The target is the bacterial energy transducer TonB.

Target sequence: MRPPVQATVPAPPAPVPAAPAPAAVPMPQAPDPALEASYRDRIRQAVDAHKHYPRMARRLGVEGRVVLAFTLRADGRLAGVRVAESSGSELLDEAALQAVRDAAPFPPFPEGVGRERWDFTLPLYFALDS

Starting binder: SELERIERALEEQRSRLNDVILAFIDERVEAAGGGVSIPEAMNREDKRRLRAMMRTFMRITAQLREVYKALQ

Folding the sequences together gives this model.
């Protein structure tokens, strides 16, 4: 039986010690997953900042979700972009493509990523408030 | 460049058509007294005209997509 419920304030998770590093290796380390996650978040934020609701889509009350696929080079230049999943509206799909083009060029890949090219998949949402 | 000039011309064409379509929609809703949905404000001919203008708008958009690809 579980003890009775008495605490209503959730404790923050204690910091967990990192798993021990593997045995020392003289060769370069594998890419840091946190570094890649941080870069992906920067890309998402940059694209979101350049997203613009098309005037005609707004007037017609068109909403939806577009999934984009695009490739960046290590220097941050856009190598290509396409619609991976259509919203069902060419207006919204084109607006999403334009957001990626307008956000380019992106920051160069961080040191230690070790990629020449990096493929991204990114959903963009178009919703009307009020 | 010639591609950049073509890009600007197509963007201008699309922007002008965007304004024409929006004005057309607004005029029809206003003529119906406002407070009605866009389909309710349009007769069969209005819907046909809107569809034709939208088709042209999408054609220009497709052309721009090819120009953007060529400029990459």
């Amino acid at each position: 039986m579980r003890p009775p419920v008495q605490a209503t304030v959730p404790a923050p998770p204690a910091p967990v010690p990192a798993a021990p590093a593997p045995a020392a290796v003289p060769m370069p380390q594998a890419p840091d997953p946190a570094l890649e996650a941080s870069y992906r978040d920067r890309i998402r934020q940059a694209v979101d900042a350049h997203k613009h609701y098309p005037r005609m889509a707004r007037r017609l009350g068109v909403e939806g979700r577009v999934v984009l696929a695009f490739t960046l080079r290590a220097d941050g230049r856009l190598a290509g972009v396409r619609v991976a999943e259509s919203s069902g509206s060419e207006l919204l799909d084109e607006a999403a493509l334009q957001a990626v083009r307008d956000a380019a060029p992106f920051p160069p890949f961080p040191e230690g990523v070790g990629r020449e090219r990096w493929d991204f998949t990114l959903p963009l949402y178009f919703a009307l408030d009020s | 460049s010639e591609l950049e000039r073509i890009e600007r011309a197509l963007e201008e064409q699309r922007s002008r058509l965007n304004d024409v379509i929006l004005a057309f929609i607004d005029e029809r809703v206003e003529a119906a007294g406002g407070g009605v949905s866009i389909p309710e404000a349009m007769n069969r001919e209005d819907k046909r005209r809107l569809r034709a203008m939208m088709r042209t708008f999408m054609r220009i958009t497709a052309q721009l997509r090819e120009v953007y690809k060529a400029l990459q």

Every structure and binding effect described here comes from computation, and none has been measured at the bench.

Does L50→F push the binder's affinity up or down? L50, in the binder's second helix, has no steady contact with the target.

Up, by prediction. F50 packs against the target's L60, probably because the larger ring reaches a hydrophobic neighbor that leucine could not. This variant becomes the incumbent, the design that later variants are built on and compared with.

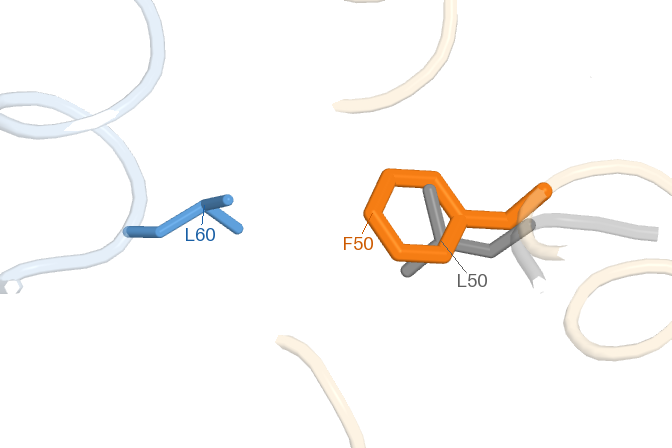
L50→F beside the target's L60, with the old side chain in gray, the new one in orange and target residues in blue. In every panel, a dashed line is a polar contact in that particular model; some don't hold up in repeat predictions, and the text doesn't count them.

What's the likely effect of E40→A? E40 sits in the binder's loop and makes no lasting contact with TonB.

Likely no real change in binding. Alanine makes no contact either, so this side chain seems to matter little to the interface. The incumbent keeps E40.

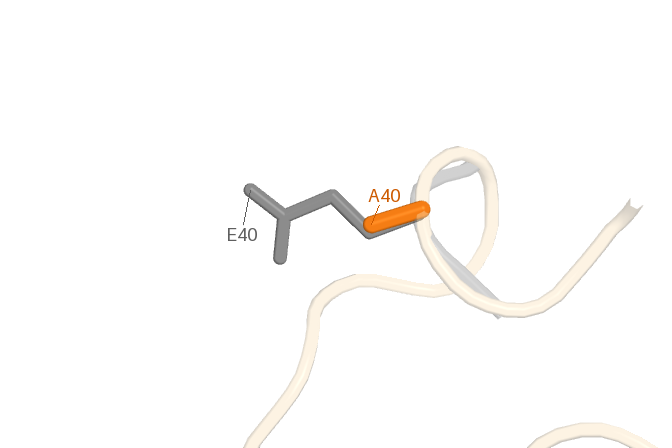
E40→A, with no target residue near enough to draw.

Is the binder improved by R65→F, Y68→W and Q72→L together? In its second helix, R65 forms a salt bridge with the target's E94 and lies against L97, while Y68 rests on the target's R101. At the tail, Q72 grazes the target's L78, A79 and G80.

It appears not; predicted binding worsens, and the incumbent stays. F65 keeps the L97 contact but loses the salt bridge. W68 lies against the target's L78, V81 and R101, L72 meets L78, and the binder's E7 pairs with R101. The lost bridge may outweigh these gains, though the replacements cannot be separated here.

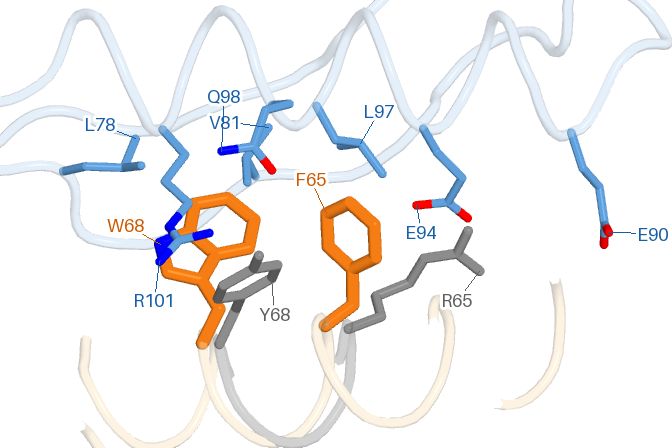
Y68→W and R65→F among the target's L78, V81, E94, L97 and R101.

Would you rate I38→Y as positive, negative or null for affinity? I38, in the binder's loop, nestles against the target's R59 and L60.

Null, most likely. Y38 holds on to L60 but not R59, and the binder's F57 loses touch with the target's M56. The ring may supply enough nonpolar surface to stand in for isoleucine, but I38 stays.

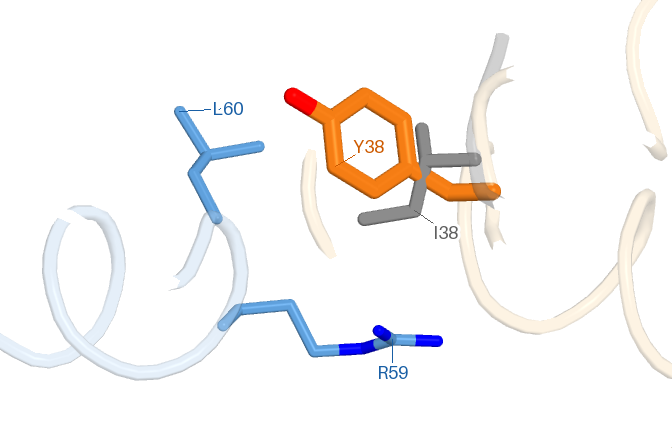
I38→Y next to the target's R59 and L60.

Which way do R51→D, F57→H and M58→D move affinity? All lie in the binder's second helix. R51 has no steady partner, F57 leans on the target's M56 and L91, and M58 on its E90 and L91.

Up, in the model, and all three replacements enter the incumbent. D51 remains unengaged, H57 keeps M56 and D58 keeps E90, with both giving up L91. Elsewhere, the binder's R14 gains a salt bridge to the target's E94, and its I25 reaches L60. A small shift in how the helices sit may explain the gain, but no single replacement can be credited.

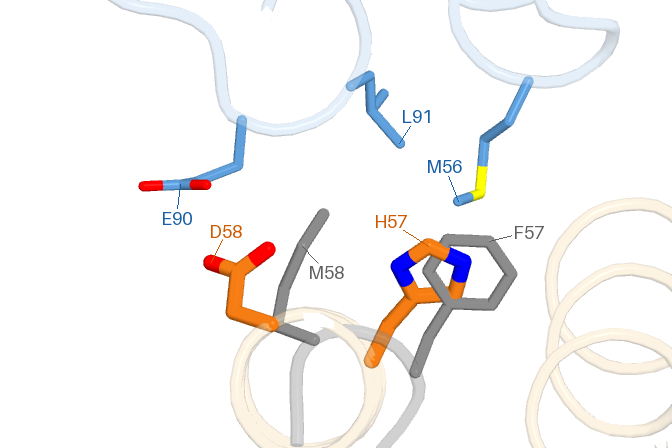
F57→H and M58→D with the target's M56, E90 and L91.

What should we expect from R65→E? In the incumbent, R65 bridges to the target's E90 and E94 and lies against L97.

Likely a loss in binding. E65 finds a salt bridge with the target's R101, but gives up arginine's contacts and puts a negative charge close to E94. This acidic patch probably wants a positive partner, and R65 is kept.

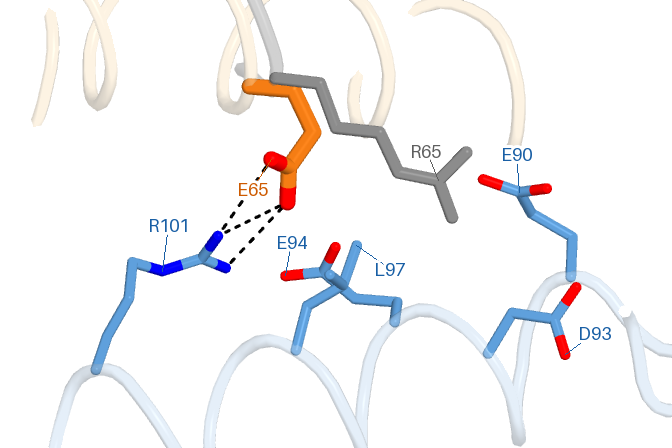
R65→E facing the target's E90, D93, E94, L97 and R101.

Does R14→F improve the binder? R14, in the first helix, forms a salt bridge with the target's E94.

It appears not; predicted binding falls sharply. F14 finds no steady partner, and the binder's N18 picks up the target's M56 while H57 loses it. The bridge, which a neutral ring cannot make, may help hold the helices in position. R14 stays.

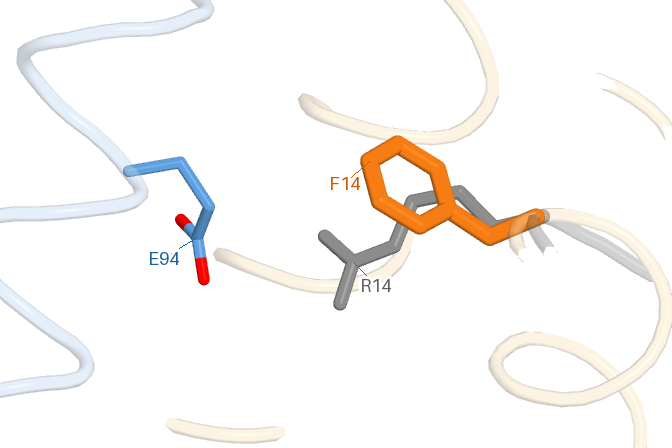
R14→F near the target's E94.

Is T61→H positive, negative or null for affinity? T61, in the binder's second helix, sits against the target's E94.

Negative, most likely. H61 touches the target's L91 as well as E94, but the bridge from the binder's R14 to E94 disappears. The bulkier ring may crowd out that pairing, so extra contact comes at a price. T61 is retained.

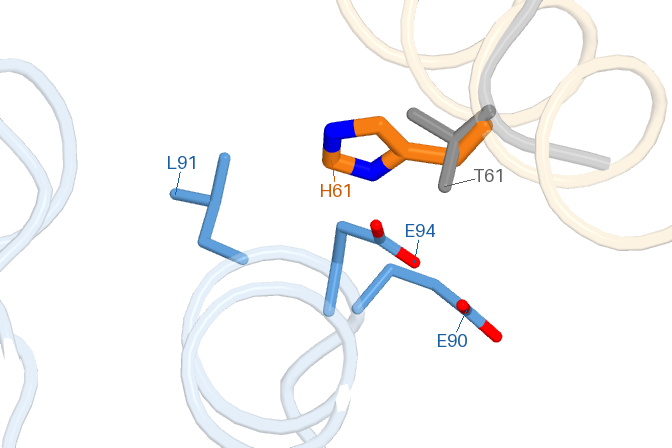
T61→H with the target's E90, L91 and E94.

Do L22→M, V29→G and R65→P raise affinity or lower it? In the binder's first helix, L22 lies against the target's R55, M56 and R59, and V29 brushes R59. R65 engages the target's E90, E94 and L97.

They are predicted to lower it a great deal, so none is kept. M22 preserves leucine's contacts and the binder's N18 gains M56, but G29 loses touch and P65 only skims E94 and L97. The lost salt bridges are a plausible cause, as is the tendency of proline and glycine to destabilize helices, though their shares are unknown.

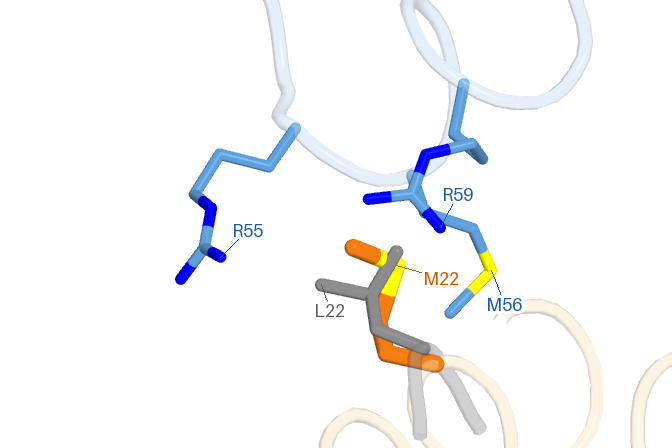
L22→M against the target's R55, M56 and R59.

What's the likely effect of D19→E, L22→W and I25→Q? Along the binder's first helix, D19 pairs with the target's R55, L22 rests on R55, M56 and R59, and I25 on R59 and L60.

Likely a severe loss in binding, and the incumbent stands. The variant cannot be placed on TonB with confidence, so its contacts are unknown. A bulky tryptophan and a polar glutamine could each spoil a snug nonpolar fit, and the longer acid might also contribute.

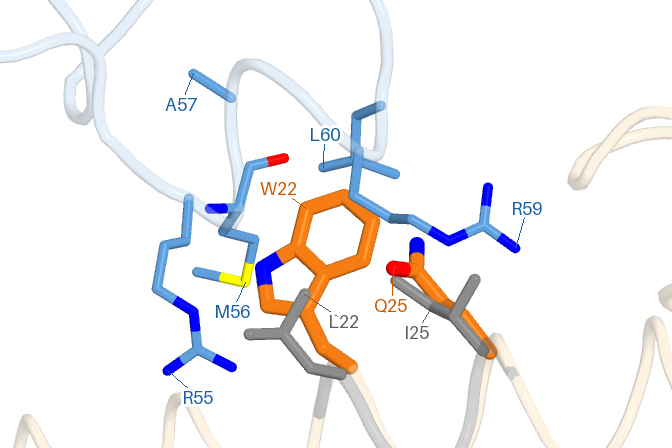
L22→W and I25→Q laid onto the earlier design's pose, with the target's R55, M56, A57, R59 and L60.

Is the binder improved by F50→L? The incumbent's F50 packs against the target's L60.

It appears not; modelled binding weakens. Leucine again has no steady contact, and the binder's I38 slips off the target's R59. This reversal supports the idea that the ring's reach matters, and F50 stays.

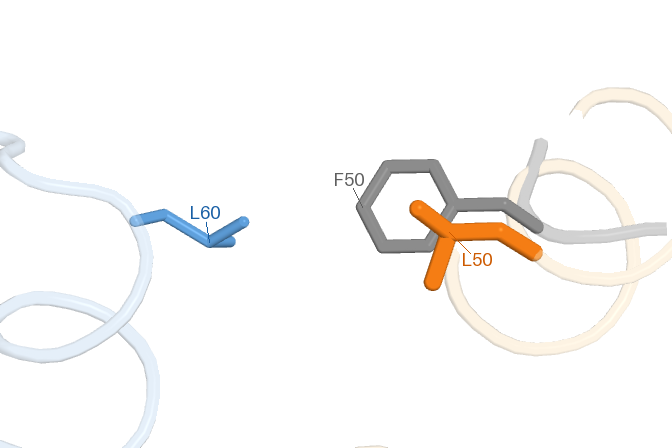
F50→L beside the target's L60.

How would you rate D58→A for affinity: positive, negative or null? The binder's D58 lies against the target's E90.

Null, most likely. A58 hardly reaches E90, which suggests that this contact between acids is worth little on balance. The incumbent keeps D58.

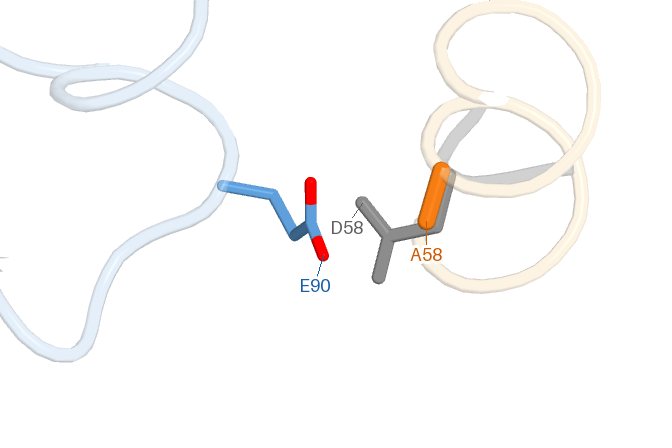
D58→A next to the target's E90.

Does Y68→M send affinity up or down? Y68, late in the binder's second helix, rests on the target's R101.

Down, according to the prediction. M68 still touches R101, so the contacts alone don't explain the drop. A flat aromatic ring may suit arginine's charged group better than a flexible methionine does. Y68 remains.

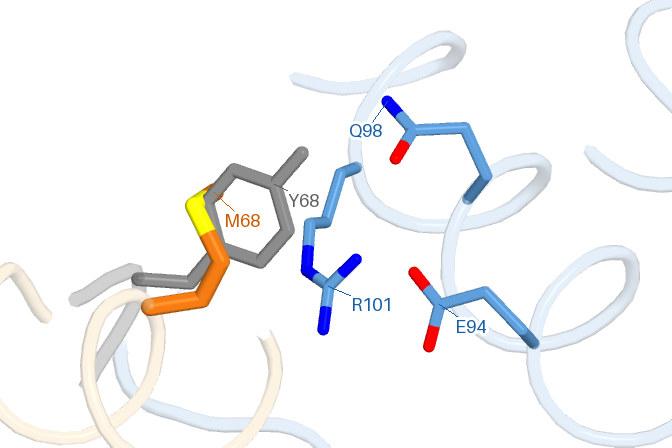
Y68→M with the target's E94, Q98 and R101.

What is likely to follow from L22→K, I25→L and Q72→S? The binder's L22 and I25 together cover the target's R55, M56, R59 and L60, while Q72 lightly touches the target's L78 through V81.

Likely a large loss in binding, with no reliable placement on the target. Lysine would bring a positive charge between the target's R55 and R59, making it the natural suspect, but the other replacements are not cleared. None is carried forward.

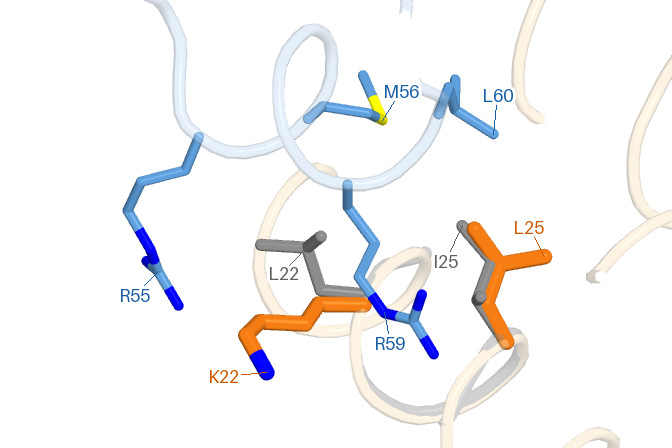
L22→K and I25→L superimposed on the earlier design's pose, with the target's R55, M56, R59 and L60.

Does the binder benefit from R65→K? R65 pairs with the target's E90 and E94 and leans on L97.

It appears not; computed binding worsens. K65 keeps the E90 bridge but loses E94 and L97, and a new hydrogen bond from the binder's Y68 to the target's Q98 does not make up the difference. Charge alone seems insufficient: arginine's broad, forked tip can probably span these acids where lysine cannot. R65 stays.

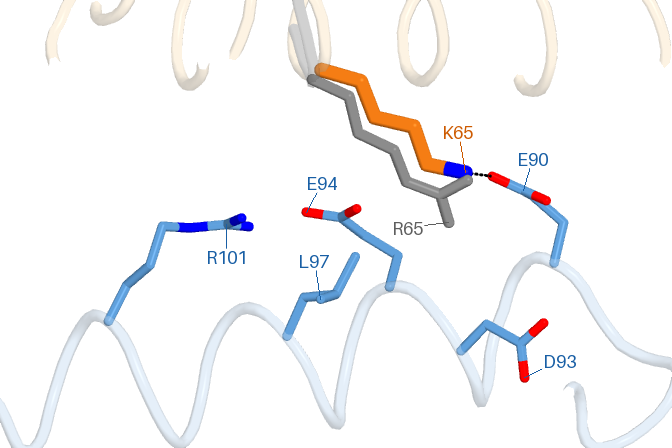
R65→K facing the target's E90, D93, E94, L97 and R101.

Would you call Q72→L positive, negative or null for affinity? Q72, the binder's last residue, only grazes the target's L78, A79, G80 and V81.

Positive, most likely, and L72 joins the incumbent. It settles against the target's L78, plausibly trading a loose polar contact for a hydrophobic one. The same replacement appeared earlier with R65→F and Y68→W, whose effects may have masked a benefit.

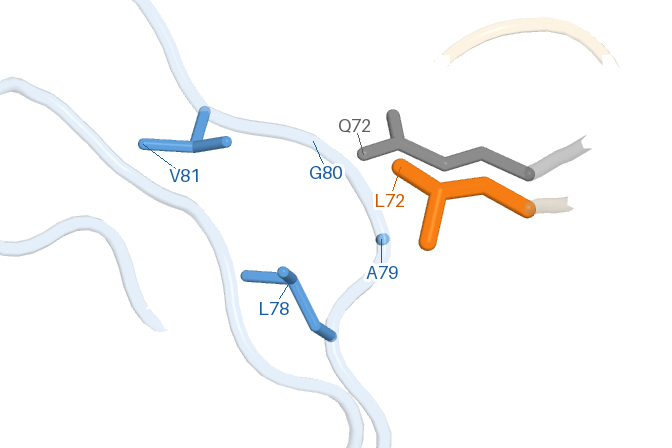
Q72→L with the target's L78, A79, G80 and V81.

Does I38→Q move affinity up or down? I38 sits in the binder's loop, against the target's R59 and L60.

Down, and steeply, in the prediction. Q38 makes only glancing contact with those residues. Since tyrosine was tolerated here, the position seems to need nonpolar bulk more than one exact shape. I38 is kept.

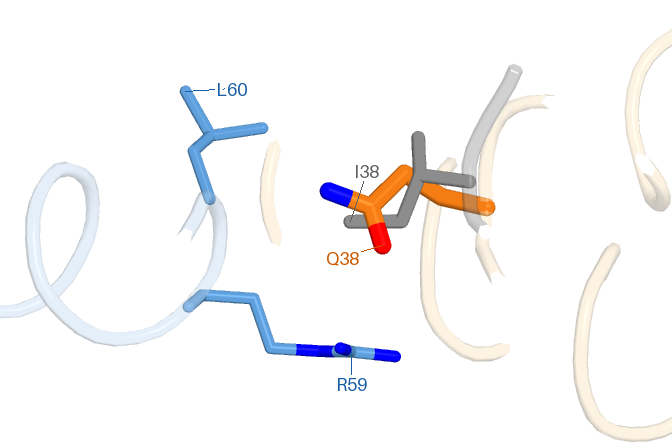
I38→Q next to the target's R59 and L60.

The best design overall carries L50→F, R51→D, F57→H, M58→D and Q72→L. It is predicted to bind far better than the starting binder, and its interface is modelled with confidence.

Final binder: SELERIERALEEQRSRLNDVILAFIDERVEAAGGGVSIPEAMNREDKRRFDAMMRTHDRITAQLREVYKALL

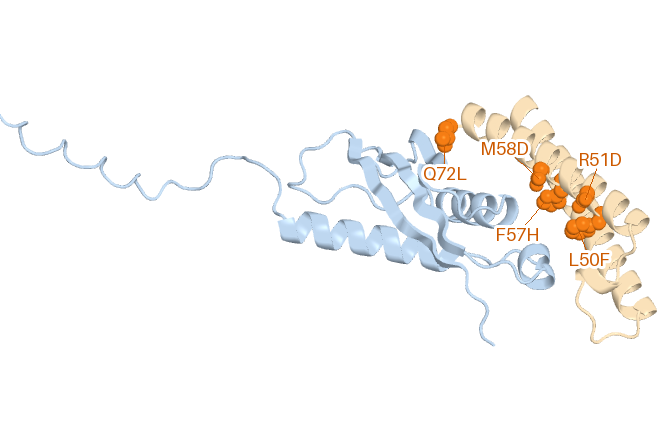
The final complex, with the target in pale blue, the binder in pale orange and side chains that differ from the start as orange spheres.

The predictions favor a binder that covers TonB's M56, L60 and the stems of R55 and R59 with nonpolar side chains. The binder's I21, L22, I25, I38, F50 and M54 do this, while D19 and D26 pair with the target's R55 and R59. Position 38 prefers hydrophobic bulk to glutamine, and position 50 prefers phenylalanine to leucine. Variants that changed L22 and I25 together fared very badly, so that pair is best left alone.

Opposite the target's E90 and E94, the predictions favor arginines at binder positions 14 and 65, with a compact threonine at 61. Removing either positive charge, substituting lysine at 65 or placing histidine at 61 is expected to weaken binding. Farther along, they favor tyrosine over methionine at 68 against the target's R101, and leucine at 72 against its L78. Binder positions 40 and 58 tolerate alanine. Above all, the predictions argue against buying extra contacts at the cost of the salt bridges to the target's E94.